# A nanobody against an AsnC-family regulator

The surface we are looking at combines helices, loops and a strand, with nonpolar patches set among charged side chains. It belongs to an AsnC-family transcriptional regulator from Paracoccaceae, possibly a single domain of it, and the binder covering it is a nanobody.

Target: MNCVFVQFRCIPGTTYDVAAAIYDREVVSELYSTSGEYDLIAKVYIPEGEDVGHYLTENLFDVPGISRTLTTMTFKAF

Starting nanobody: QVQLVESGGGSVQAGGSLRLSCAASGYLSDHNVVGWFRQAPGKEREGVAALNTYRGRKYYADSVKGRFTVSLDNAKNTVYLQMNSLKPEDTALYYCAARNIGPFSDFSYDIRYYWGQGTQVTVSA

Structure prediction before any mutation:
Amino acid sequence: MNCVFVQFRCIPGTTYDVAAAIYDREVVSELYSTSGEYDLIAKVYIPEGEDVGHYLTENLFDVPGISRTLTTMTFKAF
Amino acid sequence: QVQLVESGGGSVQAGGSLRLSCAASGYLSDHNVVGWFRQAPGKEREGVAALNTYRGRKYYADSVKGRFTVSLDNAKNTVYLQMNSLKPEDTALYYCAARNIGPFSDFSYDIRYYWGQGTQVTVSA
């Protein structure tokens, strides 16, 4: 399975706008608001042959309002 | 260090136009985002429009699509916000903001924003 999870922290007050912009990029399979240190979590399938960091940077990380990201790699689906 | 100086704010009647300017000085990487946020009294800050200076991708809040246009003049290191068909709801303090997009390989990264002081836009009915 070739997915990663990305958590986003947003500038206060911007989370819904950030979520809409992320959703509009049409690269996330699931997107949720969350409690805790981060505001959003996305499930992202990385296309075959793409570098994970490059793909996320070019497609997601330029959304205005994002203040911190954490990318969690996965190895095995159960 | 990046310093951002906004100008072009003021008062207009509804239906009018204004053009905001944001002059940047100091260092930003070639791969950065520059844009505009706004905050009205009693409301939360919101993103208005932004430009990815490397890929040219533009973002607009739904409330301003079709009315506002963001653009970049690389020679002057200046980002513009052309605001047309202004409404009283557009009344706010407008901030220019800039940041780098970040390195390709980091699994965790903090994004530093550089902010201007803000310029007031007031739209009367």

The structures and binding effects we discuss all come from computation, and none from measurement at the bench. Numbering runs sequentially along each chain, without an antibody scheme.

The nanobody's CDR3 pairs its backbone with the target strand around Ser67 to Thr71. CDR2 faces the target's Glu58 and Asp62, while framework residues cover its Ile11 and Pro64. Each variant edits the best nanobody so far, the parent, and is compared with it.

## CDR2's flank and the CDR3 strand

We begin with His31Tyr + Arg55Lys. His31, in CDR1, has no stable contact, while Arg55, in CDR2, forms a salt bridge with target Glu58. The variant is predicted to bind much worse, and the model cannot place it reliably. Lysine keeps the charge but may miss arginine's reach, though either edit could be responsible.

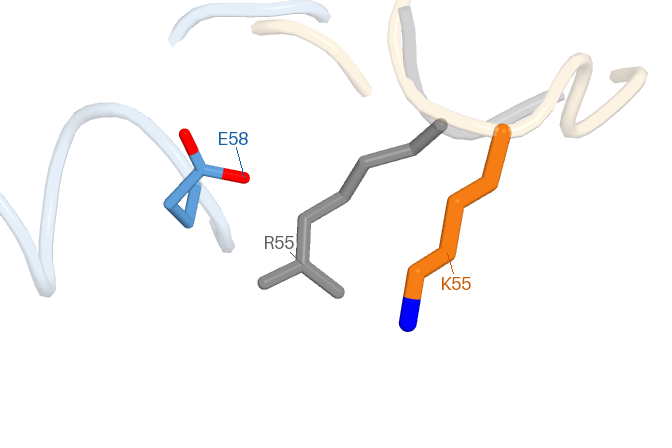
Arg55Lys near target Glu58, superimposed on the parent's pose, with the old side chain gray, the new one orange and target residues blue. Throughout, dashed lines are the polar contacts of just the one model drawn; only those that persist from model to model count as bonds in the text.

Phe104Leu + Ile111Pro changes CDR3. Phe104 rests on target Gly53, His54 and Thr57; Ile111 lies against target Ile66 and Ser67, pairing backbones with the latter. This variant underperforms in silico, with an uncertain pose. Proline has no backbone hydrogen to donate and could disturb the pairing.

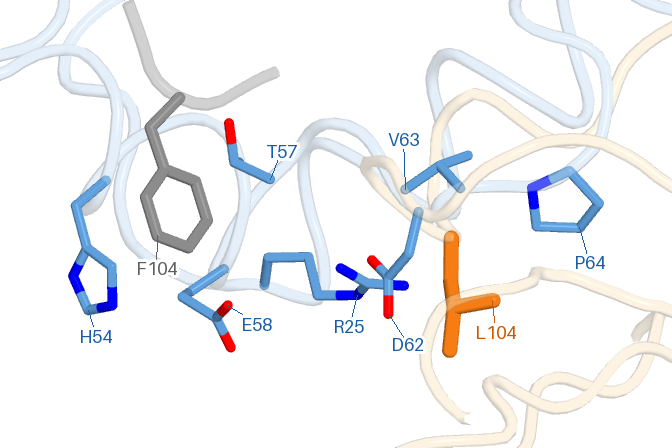
Phe104Leu superimposed on the parent's pose, with target residues including His54, Thr57 and Glu58.

In Phe107Thr + Ile111Met, the same isoleucine changes along with Phe107, which pairs backbones with target Thr71 and touches target Met73. The pair is predicted to strengthen binding and becomes the parent. Thr107 gives up Met73 but keeps the backbone bond. Met111 retains isoleucine's contacts and also reaches target Phe61, while binder Tyr113 picks up target Ser67. A longer, flexible nonpolar chain may fill this site better, and threonine suits strands, but we cannot divide the credit.

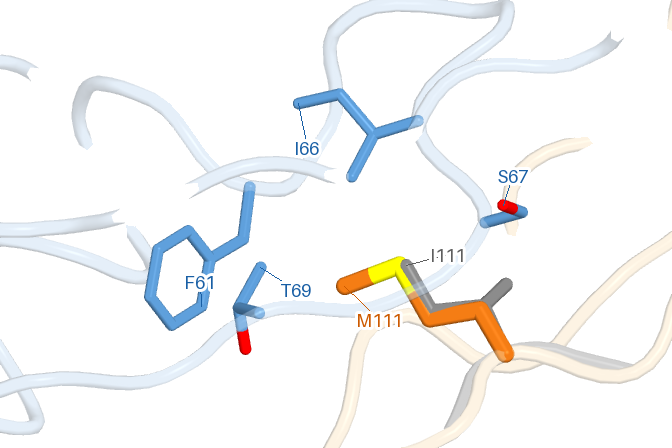
Ile111Met among target Phe61, Ile66, Ser67 and Thr69.

Tyr54Phe + Tyr113Phe removes hydroxyls. Tyr54, in CDR2, only grazes target Glu58. Tyr113, in CDR3, lies against target Ile11 and Gly65 to Ser67, hydrogen-bonding to the backbone of Gly65 and Ile66. The edits are predicted to be severely damaging, and no dependable complex emerges. The Tyr113 hydroxyl may be an anchor, although it is not tested alone.

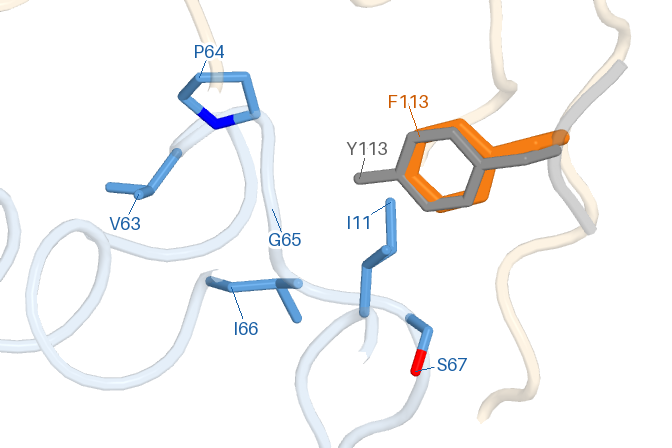
Tyr113Phe beside target Ile11, Gly65, Ile66 and Ser67.

Phe104Arg + Met111Glu puts charges into CDR3. In this parent, Phe104 touches target His54 and Thr57, and Met111 sits against target Phe61, Ile66 and Ser67. Predicted binding weakens sharply, leaving the pose unresolved. Burying a carboxylate beside Phe61 and Ile66 would plausibly be costly.

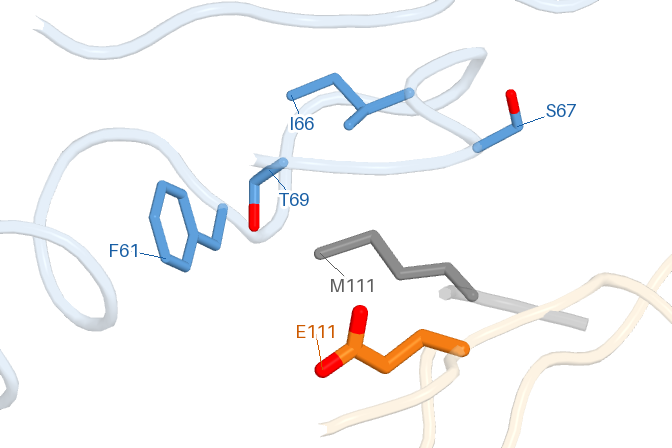
Met111Glu superimposed on the parent's pose, near target Phe61, Ile66 and Ser67.

## Around target Asp62 and the adjoining strand

Arg57His + Tyr59Phe takes us to CDR2. Arg57 forms a salt bridge with target Asp62 and a hydrogen bond to the backbone of target Glu58, despite lying against the like-charged target Arg25. Tyr59 covers target Ala21 and Pro64. The variant is predicted to bind worse. His57 keeps only a hydrogen bond to Asp62, and Phe59 trades Ala21 for target Arg25, Asp62 and Val63. The extra packing apparently does not repay the lost salt bridge.

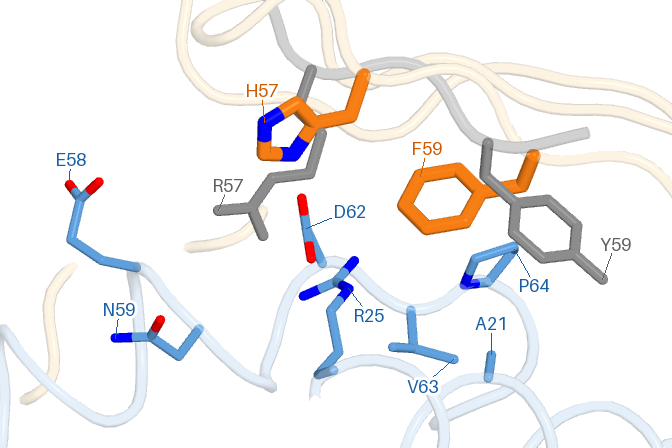
Arg57His and Tyr59Phe, with target residues including Ala21, Arg25, Asp62 and Pro64.

Arg57Met + Tyr113Trp replaces both the partner of target Asp62 and the tyrosine bonded to the target's backbone. It underperforms badly in silico, with no trustworthy placement. Methionine cannot form a salt bridge, and tryptophan is bulkier and lacks the hydroxyl, so either loss could matter.

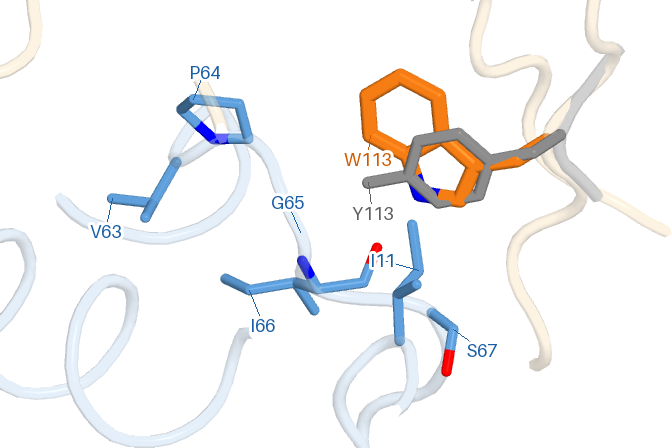
Tyr113Trp superimposed on the parent's pose, near target Ile11, Gly65 and Ile66.

Next comes Gly102Asn + Tyr109Arg, in CDR3. Gly102 skims target Thr57, and Tyr109 pairs backbones with target Thr69. The combination is predicted to weaken binding. Asn102 stays peripheral, while Arg109 keeps the pairing, hydrogen-bonds to Thr57 and touches target Phe61. However, binder Ile101 loses Phe61 and binder Ser108 loses target Leu70, suggesting that local gains unsettle the rest of the loop.

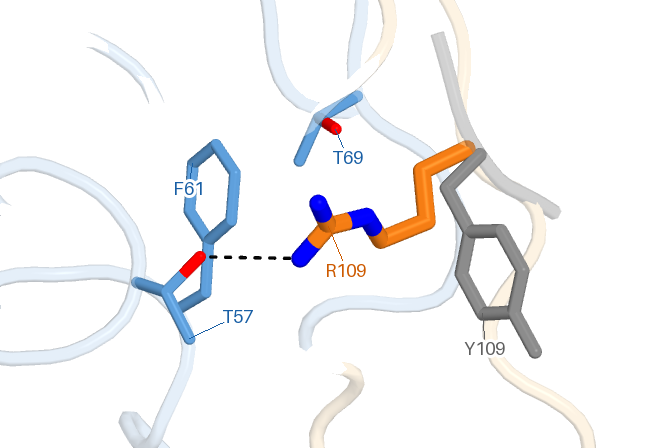
Tyr109Arg with target Thr57, Phe61 and Thr69.

Arg57Asp + Tyr113His again edits the residues holding target Asp62 and the backbone of target Gly65 and Ile66. The predicted damage is large, and the binding mode is uncertain. Aspartate could repel Asp62, and histidine may be too short to replace tyrosine's bonds.

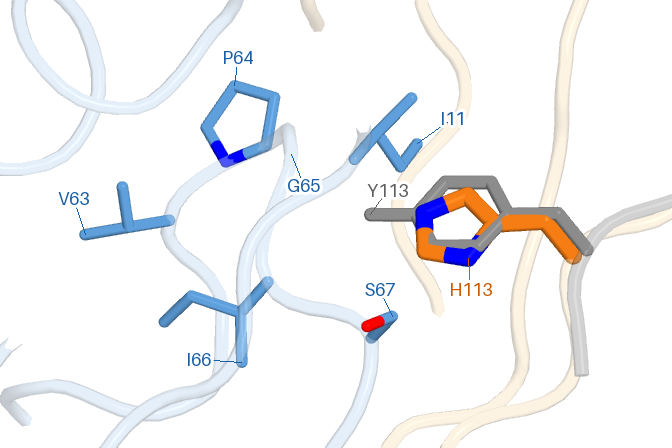
Tyr113His near target Ile11, Gly65 and Ile66.

With Phe104Leu + Met111Arg, we change the ring on target His54 and Thr57 and the chain against target Phe61 and Ile66. Binding is predicted to be far worse, without a credible pose. Arginine has length, but its charge probably suits that nonpolar site poorly.

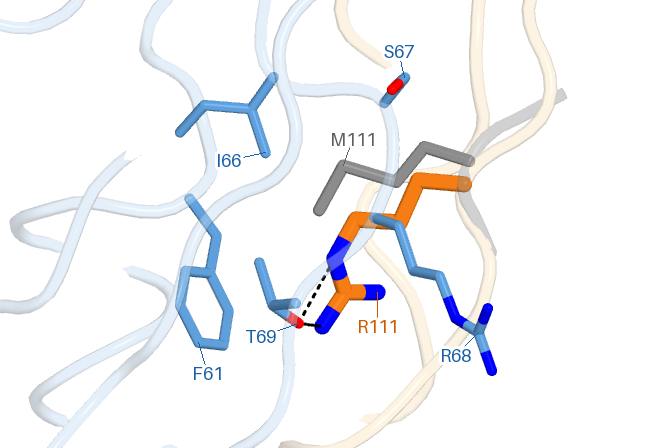
Met111Arg with target Phe61, Ile66, Ser67 and Arg68.

Asn52Lys + Phe104Ser alters that ring together with a CDR2 asparagine hydrogen-bonded to target Asp62. In silico, the variant underperforms by a wide margin. Lys52 loses the hydrogen bond and forms a salt bridge with target Glu58, while binder Arg55 loses its own bridge there. Ser104 hardly reaches the target. The new bridge seems merely to replace an old one, as other contacts are given up.

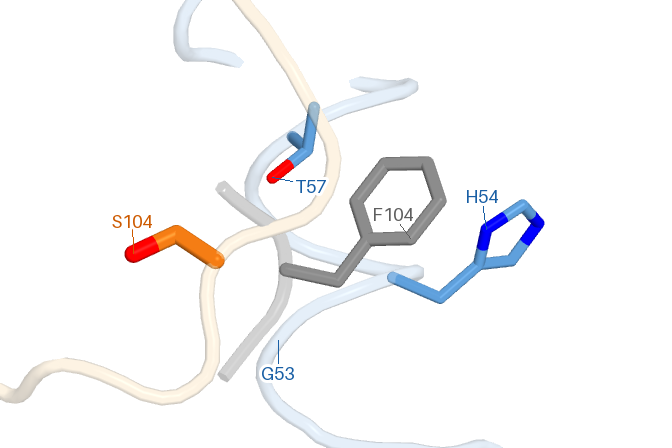
Phe104Ser beside target Gly53, His54 and Thr57.

## Target Phe61, Arg68 and their surroundings

Arg57Gln + Met111Thr changes the salt bridge to target Asp62 and the packing on target Phe61 and Ile66. It is predicted to weaken binding greatly, and the model settles on no clear arrangement. Glutamine lacks the charge, and threonine may be too small and polar for its site.

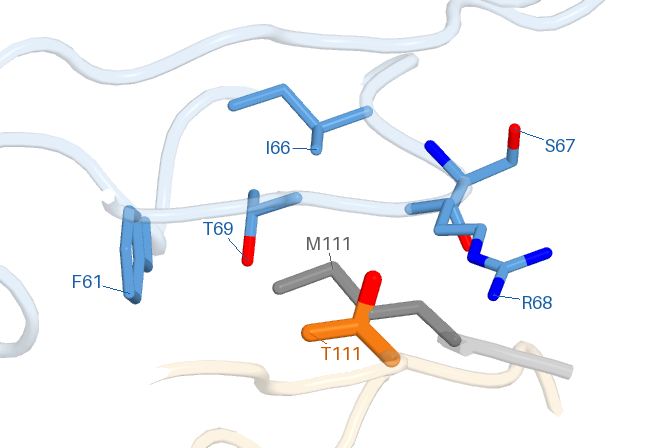
Met111Thr near target Phe61, Ile66 and Ser67.

His31Asp + Met111Ile edits the CDR1 histidine, which has no lasting contact, and restores the original residue where methionine reaches target Phe61. The variant is predicted to bind much worse, with an unreliable pose. Since isoleucine is compatible with the starting complex, its return seems an incomplete explanation. His31 may matter indirectly, but the contacts do not tell us how.

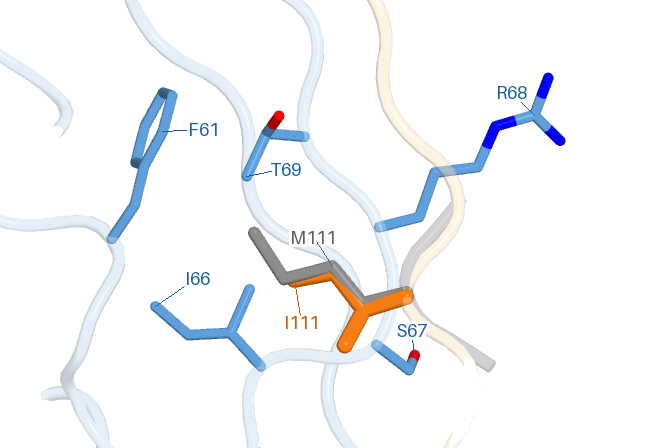
Met111Ile with target Phe61, Ile66 and Ser67.

Arg57Ile + Ser108Tyr replaces the arginine on target Asp62 and a CDR3 serine touching target Leu70. These edits are predicted to be heavily damaging, and the complex is poorly defined. The missing salt bridge is one candidate cause, and crowding by the new ring is another.

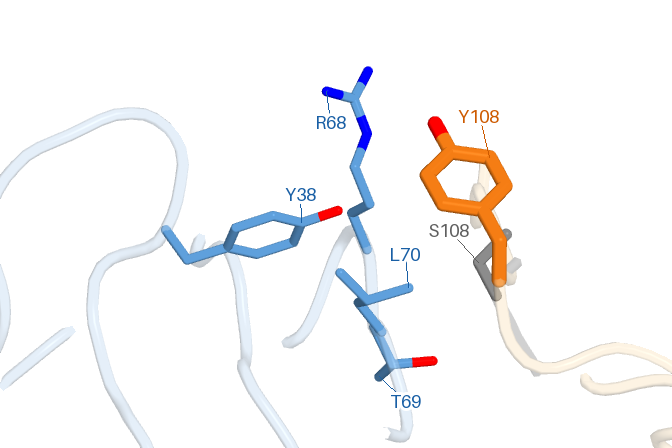
Ser108Tyr near target Tyr38, Arg68, Thr69 and Leu70.

Arg99Gln + Ser108Glu changes the same serine and a CDR3 arginine that hydrogen-bonds to the backbone of target Phe61 and Val63. This variant strongly outperforms its parent in silico, and both edits carry forward. Glu108 forms a salt bridge with target Arg68, while Gln99 only brushes the target loop. Binder Tyr109 gains contact with Phe61, and binder Tyr113 lets go of target Ser67. The new charge pair may help, as may removing a large cation from beside nonpolar residues; neither edit is isolated.

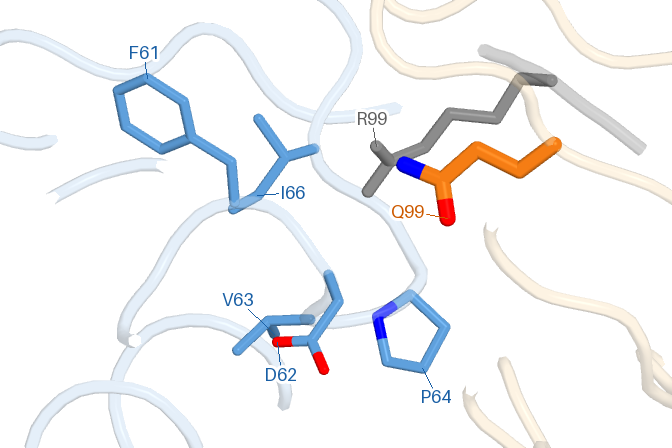
Arg99Gln beside target Phe61, Asp62, Val63, Pro64 and Ile66.

Now consider Asn52Arg + Tyr109His. Asn52 hydrogen-bonds to target Asp62, and Tyr109 rests on target Phe61 while pairing with target Thr69. Predicted binding is far worse. Yet Arg52 forms salt bridges with target Glu58 and Asp62, and His109 keeps tyrosine's partners. The contacts do not explain this well, though another cation may crowd binder Arg55 and Arg57.

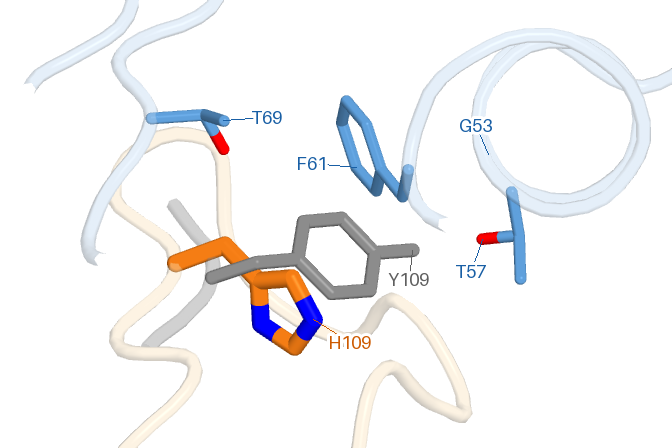
Tyr109His with target Gly53, Thr57, Phe61 and Thr69.

Tyr59Arg + Tyr109Glu swaps the rings on target Ala21 and Pro64 and on target Phe61 for charged chains. The pair is predicted to be highly damaging, and its position on the target is unclear. Both sites probably prefer aromatic packing to charge.

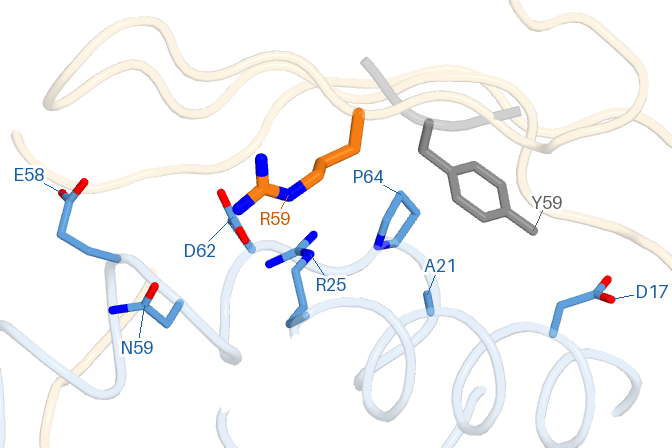
Tyr59Arg among target residues including Ala21, Arg25 and Pro64.

Arg57Asp + Tyr109Gln edits the partners of target Asp62 and Phe61. It underperforms severely in silico and yields no convincing pose. Charge repulsion at Asp62 and loss of the ring on Phe61 could both contribute.

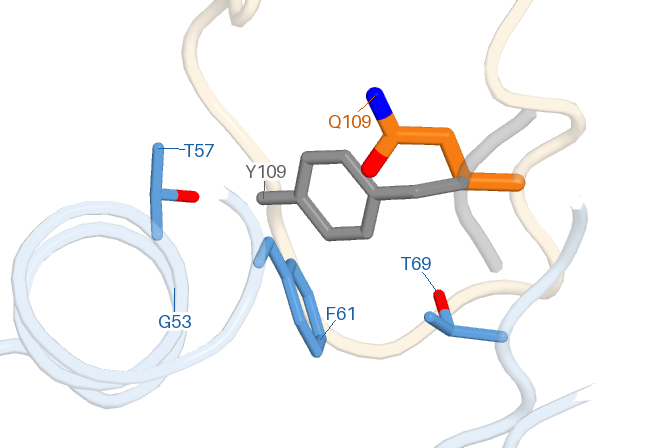
Tyr109Gln near target Thr57, Phe61 and Thr69.

## What this surface asks of a binder

The best design overall carries Arg99Gln + Phe107Thr + Ser108Glu + Ile111Met. It is predicted to bind far better than the starting nanobody, with a confidently modelled interface.

Final nanobody: QVQLVESGGGSVQAGGSLRLSCAASGYLSDHNVVGWFRQAPGKEREGVAALNTYRGRKYYADSVKGRFTVSLDNAKNTVYLQMNSLKPEDTALYYCAAQNIGPFSDTEYDMRYYWGQGTQVTVSA

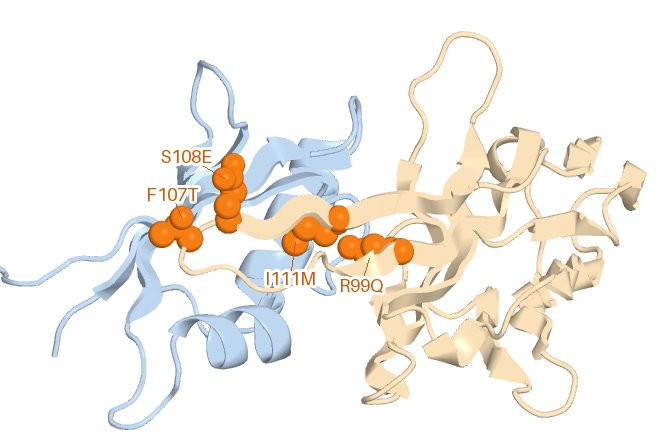
The whole final complex, with the target pale blue, the binder pale orange and side chains that differ from the start as orange spheres.

Because edits always come in pairs, the preferences at individual positions remain inferences. The predictions favor a CDR3 whose residues 107, 109 and 111 pair backbones with target Thr71, Thr69 and Ser67. Along it, they favor threonine at 107, glutamate at 108 facing target Arg68, and tyrosine at 109 and methionine at 111 against target Phe61. Binder Tyr113 supplies a ring and hydrogen bonds at target Gly65 and Ile66, and neutral glutamine suits binder position 99.

In CDR2, they favor keeping Asn52 and Arg57 on target Asp62, Arg55 on target Glu58, and Tyr59 over target Ala21 and Pro64. Framework Phe37 and Trp115, never edited, cover target Ile11.

They argue against proline or charged residues at binder position 111, extra cations at 52, and replacing Arg57 or the interface tyrosines. Binder His31 and Phe104 also deserve caution: neither is a steady contact in the final model, yet every variant that changes them underperforms in silico.